# Fitting an antibody to a DUF1330 helix

A proline sits partway along a helix, an unusual home for a residue that cannot donate a backbone hydrogen bond. Around it lie leucines and charged side chains. This surface belongs to our target, a DUF1330 domain-containing protein from Betaproteobacteria.

Target sequence: MAAYLVVDTLLDNPERYEQYKLRAKPLVEQYGGEYLARGGNMTLKETDLWTPSRLVLIRFPDAETANRFYDSAEYQEVLQISKKSARRTMIVLEGL

Starting antibody Fv: VH: QVQLQQSGPRLVRPSQTLSLTCAISGDSVSSSAYYWSWIRQSPSRGLEWLGRTLIQYGWYNDYAVSVKSRITVNPDTSRNQFTLQLNSVTPEDTALYYCARQNLLIPGSIFDYWGQGTLVTVSS VL: QSALTQPASVSGSPGQSITISCTGTSSFNIGDNPVTWYQQHPDKAPKVLLYYYDKRPSGVSSRFSGSKSGNTASLTISGLQAEDQADYHCSSLDDSGDVVFGGGTKLTVL

Predicted structure:
Amino acid sequence: MAAYLVVDTLLDNPERYEQYKLRAKPLVEQYGGEYLARGGNMTLKETDLWTPSRLVLIRFPDAETANRFYDSAEYQEVLQISKKSARRTMIVLEGL
Amino acid sequence: QVQLQQSGPRLVRPSQTLSLTCAISGDSVSSSAYYWSWIRQSPSRGLEWLGRTLIQYGWYNDYAVSVKSRITVNPDTSRNQFTLQLNSVTPEDTALYYCARQNLLIPGSIFDYWGQGTLVTVSS
Amino acid sequence: QSALTQPASVSGSPGQSITISCTGTSSFNIGDNPVTWYQQHPDKAPKVLLYYYDKRPSGVSSRFSGSKSGNTASLTISGLQAEDQADYHCSSLDDSGDVVFGGGTKLTVL
């Protein structure tokens, strides 16, 4: 059962966040993740709960794999770059 | 004192494989701070990024869509080098080929060190 | 077709200022993606002039400056000198992190 990593990102420092983007992609893909959207154009329909800034959608083979990616030592090191450069909401969403 | 030294044949026949090597001194191909890239230049297309390799969590390769079906970039940690293989070449692959270090620690992920360039002609 | 558009050539006289543009196309919007400028003299590899729009590496003259407005990044060379005659390339990253280059601009110093 596929799982999806859903990320909304408000960039505080785009220059530093670019470094995160380049280092995170190899780790996502090495864990079997597939980017389905990465900061694509959004047509907003309803925003009563929140207004997204930059959405990323990544499909993983299952939730266990998505969590193992997130918890990995390699990703946790790269994650510190994002924490210094952006504010994010990040969830693992189980698919159908 | 980082230096990239290229080697490989300068004439390749159509349908054959173009192979180039980039030897690294003053740095390590296995450093996770750098992608190691191949870029080519021709009068008609200008500079064109072809692909790169990174050793971070195992070996990772990333290739431009235009060549992805034909390209392989391989690091060699024992010789501190990386290679380009481009299969099934045509005269349109005639270009000046560069290897370059892509520095992930600098905003913009710039190419800060380049090899000397190798003019490869694809001709019968 | 390059993802970034540059004028094919520009010219100027010594002491003048010139500007080279780098504009995203319908297939590539610069957005918050970085833009890097490279200078290339004949028979030489490109060299970084500016990175992330306007940042200048150590050793690059303050005569080189950059800006970004909307979908266009610009390189300005003030106090033009004969040694500035070269090719100038802009680059950026697409959404996948792939490197894209402009078509290049030949600067002639008259």

Every structure and outcome here is a computed prediction, not an experimental finding. Each trial edits the baseline, meaning the best design so far. Antibody residues are marked heavy or light and numbered sequentially along each chain.

## The CDR2 and CDR3 loops

Q: The starting design has no reliable pose on the target, so its contacts are unknown. Heavy L54D trades a CDR2 leucine for an acid. Is that an improvement or a regression?

A: A predicted regression. The variant cannot be placed reliably either, so no contact explains the drop.

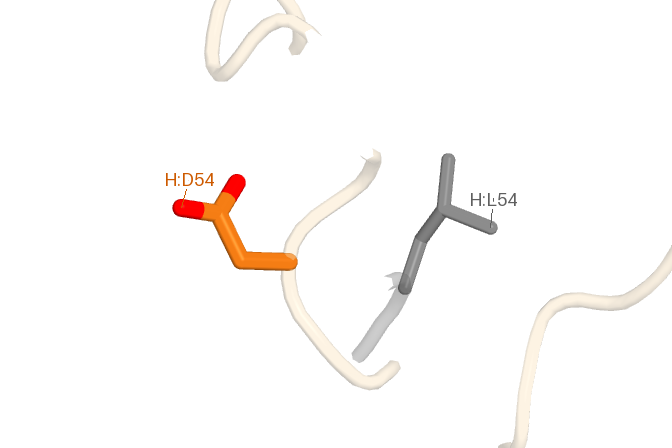
Heavy L54D, with the old side chain gray and the new one orange; target residues, blue in these close-ups, are too distant to appear. Dashes in these pictures mark polar contacts in a single prediction; a bond that most other predictions lack is treated as absent in the text.

Q: Light Y52K replaces an aromatic ring in CDR2 with a flexible, positive side chain. Does it make a better binder?

A: No, a worse one is predicted. The pose remains uncertain, and so does the cause.

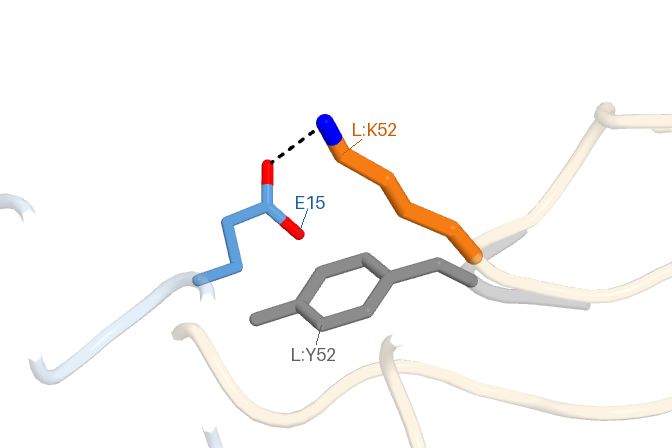
Light Y52K with target E15.

Q: Light G97R puts arginine where CDR3 has no side chain. Is it likely to hurt the interaction?

A: Yes, it is predicted to hurt. Added bulk or positive charge could be responsible, but there is no dependable pose to check.

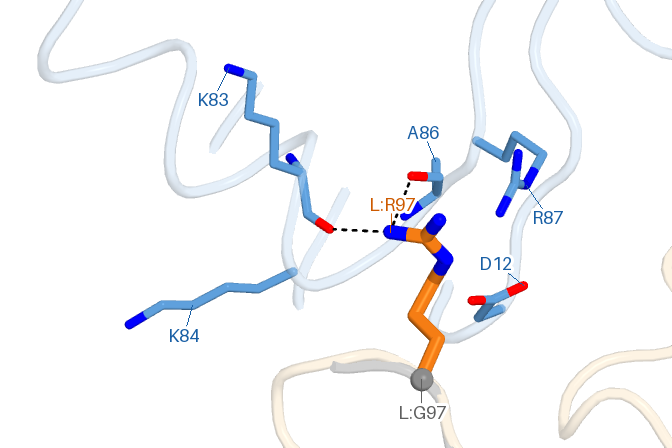
Light G97R with target D12, K83, K84, A86 and R87.

Q: Heavy G108R/light L93R adds an arginine to each CDR3. Better, worse or a tie?

A: Worse, by prediction. With simultaneous edits and an unresolved pose, neither arginine can be singled out.

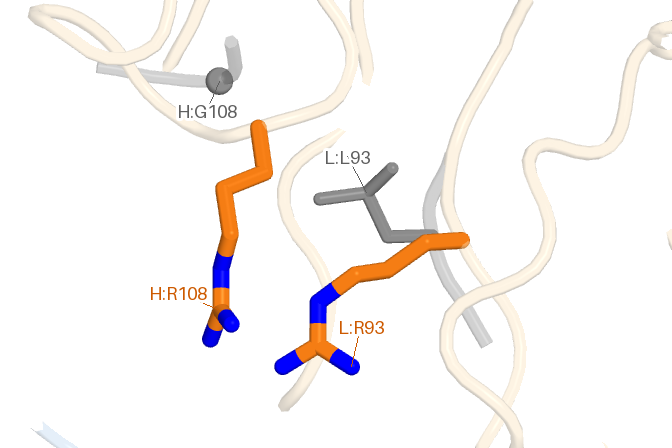
Heavy G108R/light L93R, with no target residue near enough to draw.

## Along the two CDR3 loops

Q: Heavy P107K exchanges a rigid proline for lysine. How does that look for binding?

A: Poor; predicted binding deteriorates. Proline may help shape the loop, though there are no trustworthy contacts to consult.

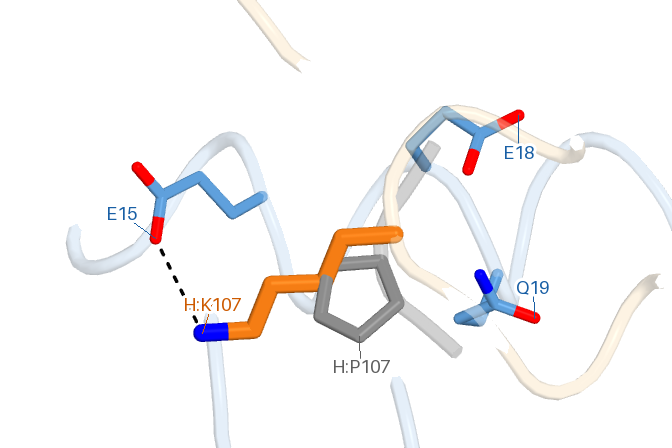
Heavy P107K with target E15, E18 and Q19.

Q: Heavy P107R puts arginine in place of the same proline. Is it affinity-enhancing, affinity-reducing or affinity-neutral?

A: Affinity-reducing, as modelled, and the pose is again unsettled. Both substitutions remove proline and add positive charge, so either change could be the cost.

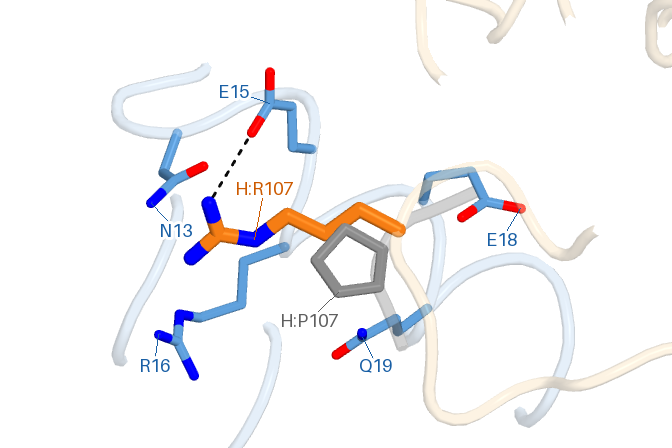
Heavy P107R with target N13, E15, R16, E18 and Q19.

Q: Light D98R reverses a charge in CDR3. Is it an improvement or a regression from the baseline?

A: A computed regression, with no firm pose to explain it.

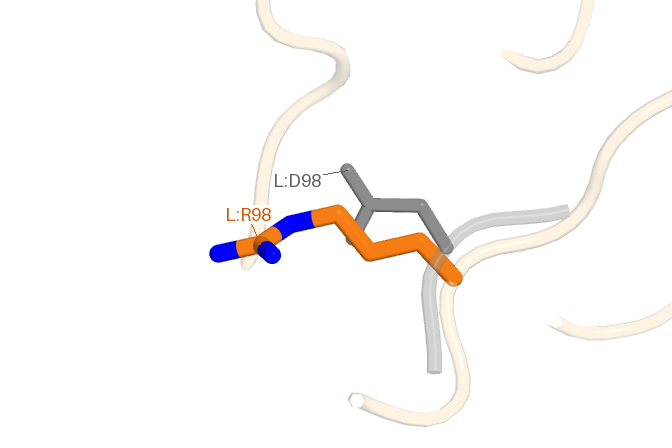
Light D98R, with no target residue within drawing distance.

Q: Heavy L104V shortens a hydrophobic side chain and moves its branch closer to the backbone. Does the antibody bind better?

A: No, it is expected to bind worse. Leucine's reach may matter, but the placement is too uncertain to say. The starting design is still the baseline.

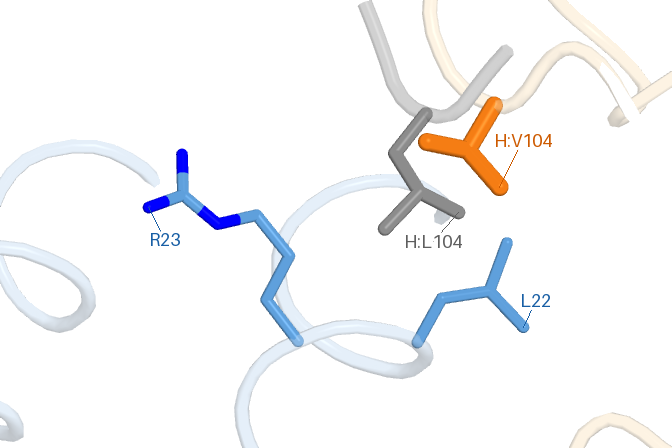
Heavy L104V with target L22 and R23.

Q: Light G97D gives the CDR3 glycine, whose contacts are unknown, a short acidic side chain. Is that likely to hurt?

A: No, it is predicted to help greatly, and it joins the baseline. The antibody now takes a well-defined pose, with light D97 forming salt bridges to target K21 and R38 and resting against target L22.

Charge complementarity is the likely reason. An acid suits this basic patch, whereas arginine, which fares worse at the same position, would be repelled.

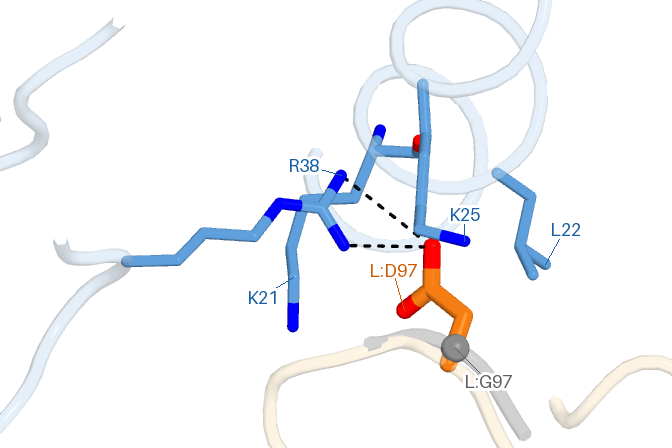
Light G97D with target K21, L22, K25 and R38.

## Heavy CDR2 and the light-chain loops

Q: Heavy Q56G removes a CDR2 side chain that hydrogen-bonds to the backbone of target R23. Better, worse or a tie?

A: A predicted tie, so the glutamine stays. Glycine makes no lasting contact, suggesting that the lost bond contributes little overall. Polar groups can often bond about as well with water as with each other.

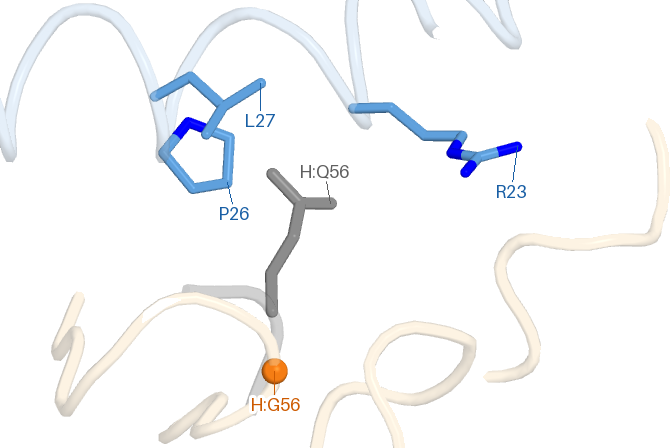
Heavy Q56G with target R23, P26 and L27.

Q: Light D32F replaces a CDR1 aspartate lying against target P14 with an aromatic ring. How does binding look?

A: Unremarkable, with computed binding about the same, and the edit is not kept. Phenylalanine touches the same proline and finds no new partner, so this position appears to tolerate quite different chemistry.

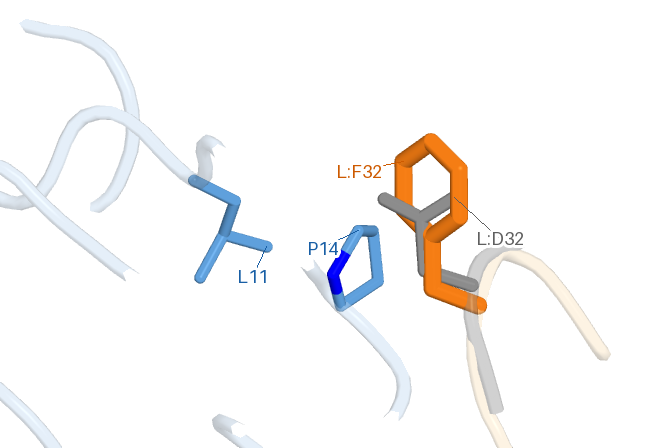
Light D32F with target L11 and P14.

Q: Heavy Y60H alters a CDR2 tyrosine that hydrogen-bonds to target K25 and E29 while leaning on target P26, E29 and Q30. Does it enhance affinity, reduce it or leave it alone?

A: It sharply reduces predicted affinity, and the antibody no longer has a reliable pose. Histidine is shorter and lacks the hydroxyl, so it probably cannot both cover the helix around the proline and reach the charged partners. The tyrosine stays.

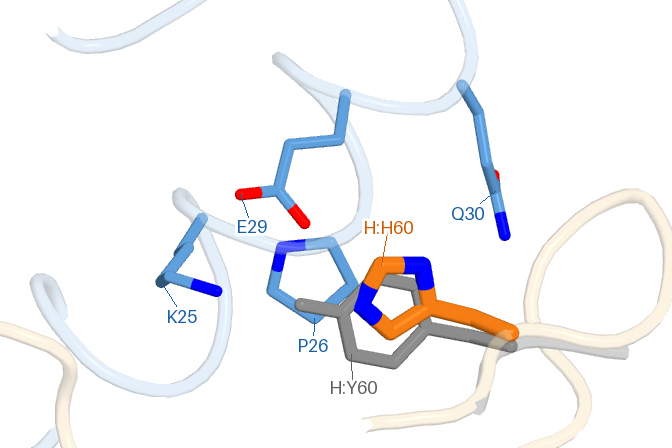
Heavy Y60H with target K25, P26, E29 and Q30.

Q: Light D95I swaps an acid for a branched hydrocarbon at a CDR3 position whose backbone hydrogen-bonds to target R38. Improvement or regression?

A: A predicted regression, leaving the baseline unchanged. The backbone bond survives, so the contacts do not explain the loss. A polar side chain may simply be more comfortable beside the target's arginine.

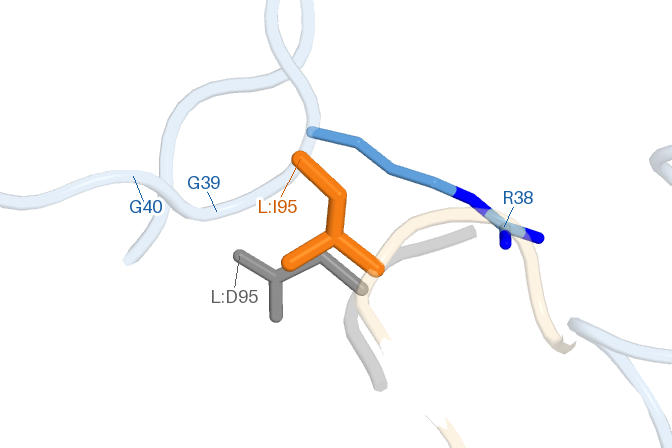
Light D95I with target R38, G39 and G40.

Q: Heavy Y57I replaces a CDR2 tyrosine that sits against target L27 and E74. Does it make a better binder?

A: Yes, according to the prediction, and the edit is carried forward. Isoleucine keeps both partners and also meets target Q30 and Y31. Its compact, branched shape probably nestles among these helical residues better than a long, flat ring.

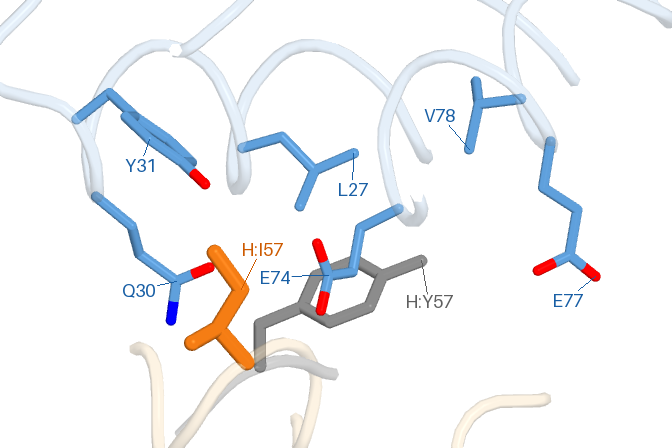
Heavy Y57I with target L27, Q30, Y31, E74, E77 and V78.

## Around target L22 and R38

Q: Heavy Y35R changes a CDR1 tyrosine that only grazes target L22 and P26. Is it likely to hurt the interaction?

A: No, modelled binding stays about the same, and so the baseline keeps tyrosine. Arginine presses against target L22 and hydrogen-bonds to its backbone.

Other contacts shuffle. Heavy Q56 gains packing with target R23, as does heavy P107 with target E15, and a backbone bond to target Q19 passes from heavy L105 to heavy L104. Meanwhile, heavy L104 loses touch with target L22, and light S96 loses its backbone bond to target K25. The gains and losses plausibly cancel.

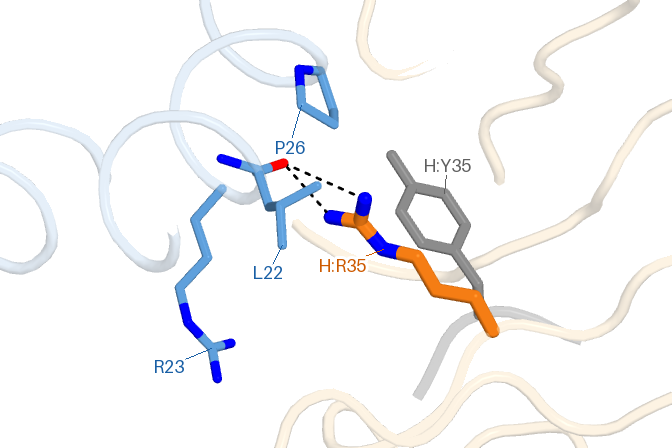
Heavy Y35R with target L22, R23 and P26.

Q: Heavy S109G/light D95Q edits both CDR3 loops. The serine just brushes target L22, while the aspartate's backbone bonds to target R38. Better, worse or a tie?

A: Better, as computed, and both edits enter the baseline. The new residues keep those same contacts, and the differences appear elsewhere. Heavy P107 now meets target E15 and Q19, light Y52 meets target E18, and light D97 is no longer close to that glutamate's like charge.

The loops may be settling into a closer fit with less repulsion. Neither edit is tested alone, so the credit belongs to the pair.

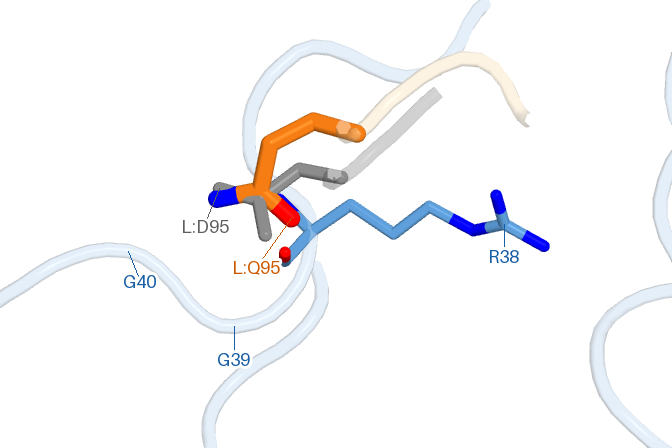
Light D95Q with target R38, G39 and G40.

Q: Heavy G108R, this time alone, adds a long, positive side chain to a glycine that skims target E18 and L22. How does it look for binding?

A: Very poor; predicted binding deteriorates steeply, and the edit is dropped. Arginine does hydrogen-bond to the backbone of target E15 and lies against target E15, R16 and Q19. But heavy L105 loses its backbone bond to target Q19, heavy P107 parts from target E15 and Q19, and light D97 is again near target E18.

The likely explanation is that arginine makes room for itself by displacing the loop, which costs more than its own contacts return.

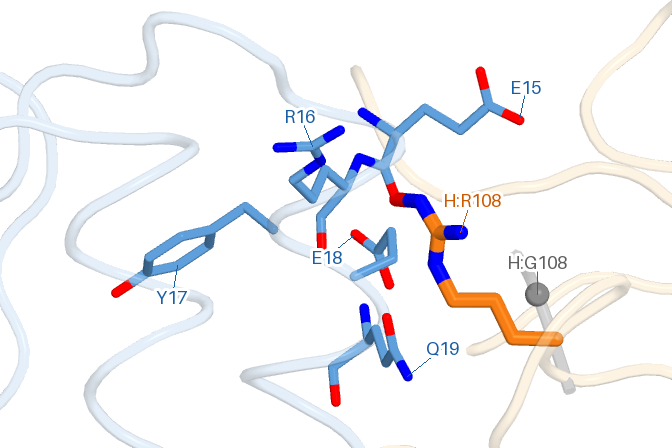
Heavy G108R with target E15, R16, Y17, E18 and Q19.

## The whole interface

The best design carries heavy Y57I/S109G and light D95Q/G97D. It is predicted to bind far better than the start, with a confidently modelled interface.

Final sequence: VH: QVQLQQSGPRLVRPSQTLSLTCAISGDSVSSSAYYWSWIRQSPSRGLEWLGRTLIQIGWYNDYAVSVKSRITVNPDTSRNQFTLQLNSVTPEDTALYYCARQNLLIPGGIFDYWGQGTLVTVSS VL: QSALTQPASVSGSPGQSITISCTGTSSFNIGDNPVTWYQQHPDKAPKVLLYYYDKRPSGVSSRFSGSKSGNTASLTISGLQAEDQADYHCSSLDQSDDVVFGGGTKLTVL

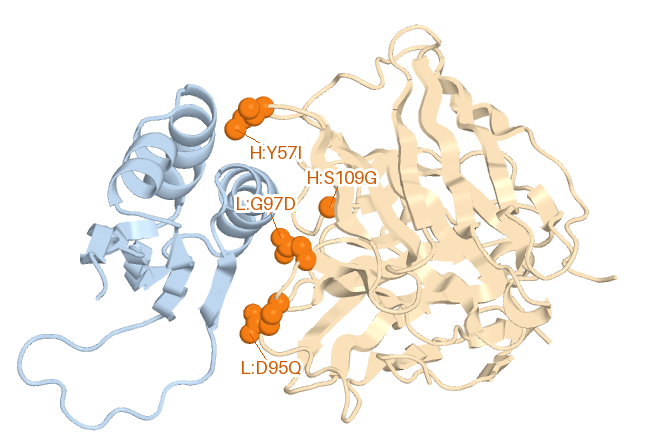
The final complex, with the target pale blue, the antibody pale orange and side chains that differ from the start as orange spheres.

What does this target want? The predictions most clearly favor an acid at light 97 and tyrosine at heavy 60. In the final complex, light D97 pairs with target R38 and lies against target L22 and K25. Heavy Y60 covers the target's helical proline, P26, while bonding to target K25 and E29.

Along the helix, they favor well-fitted hydrophobic side chains: isoleucine at heavy 57 against target L27 and Y31, leucine at heavy 54 on target P26, and leucine at heavy 104 beside target L22 and R23. Near target E15, E18 and Q19, they favor keeping light Y52, heavy P107 and the small heavy G108, with light K55 supplying an untested salt bridge to target E15. Heavy G109 and light Q95 are favored together, while heavy 35, heavy 56 and light 32 tolerate the substitutions tried.

The predictions argue against histidine at heavy 60, isoleucine at light 95 and new positive side chains at the CDR3 positions tried. Despite the target's nearby glutamates, heavy 107 and 108 appear better served by a compact loop than by an added charge.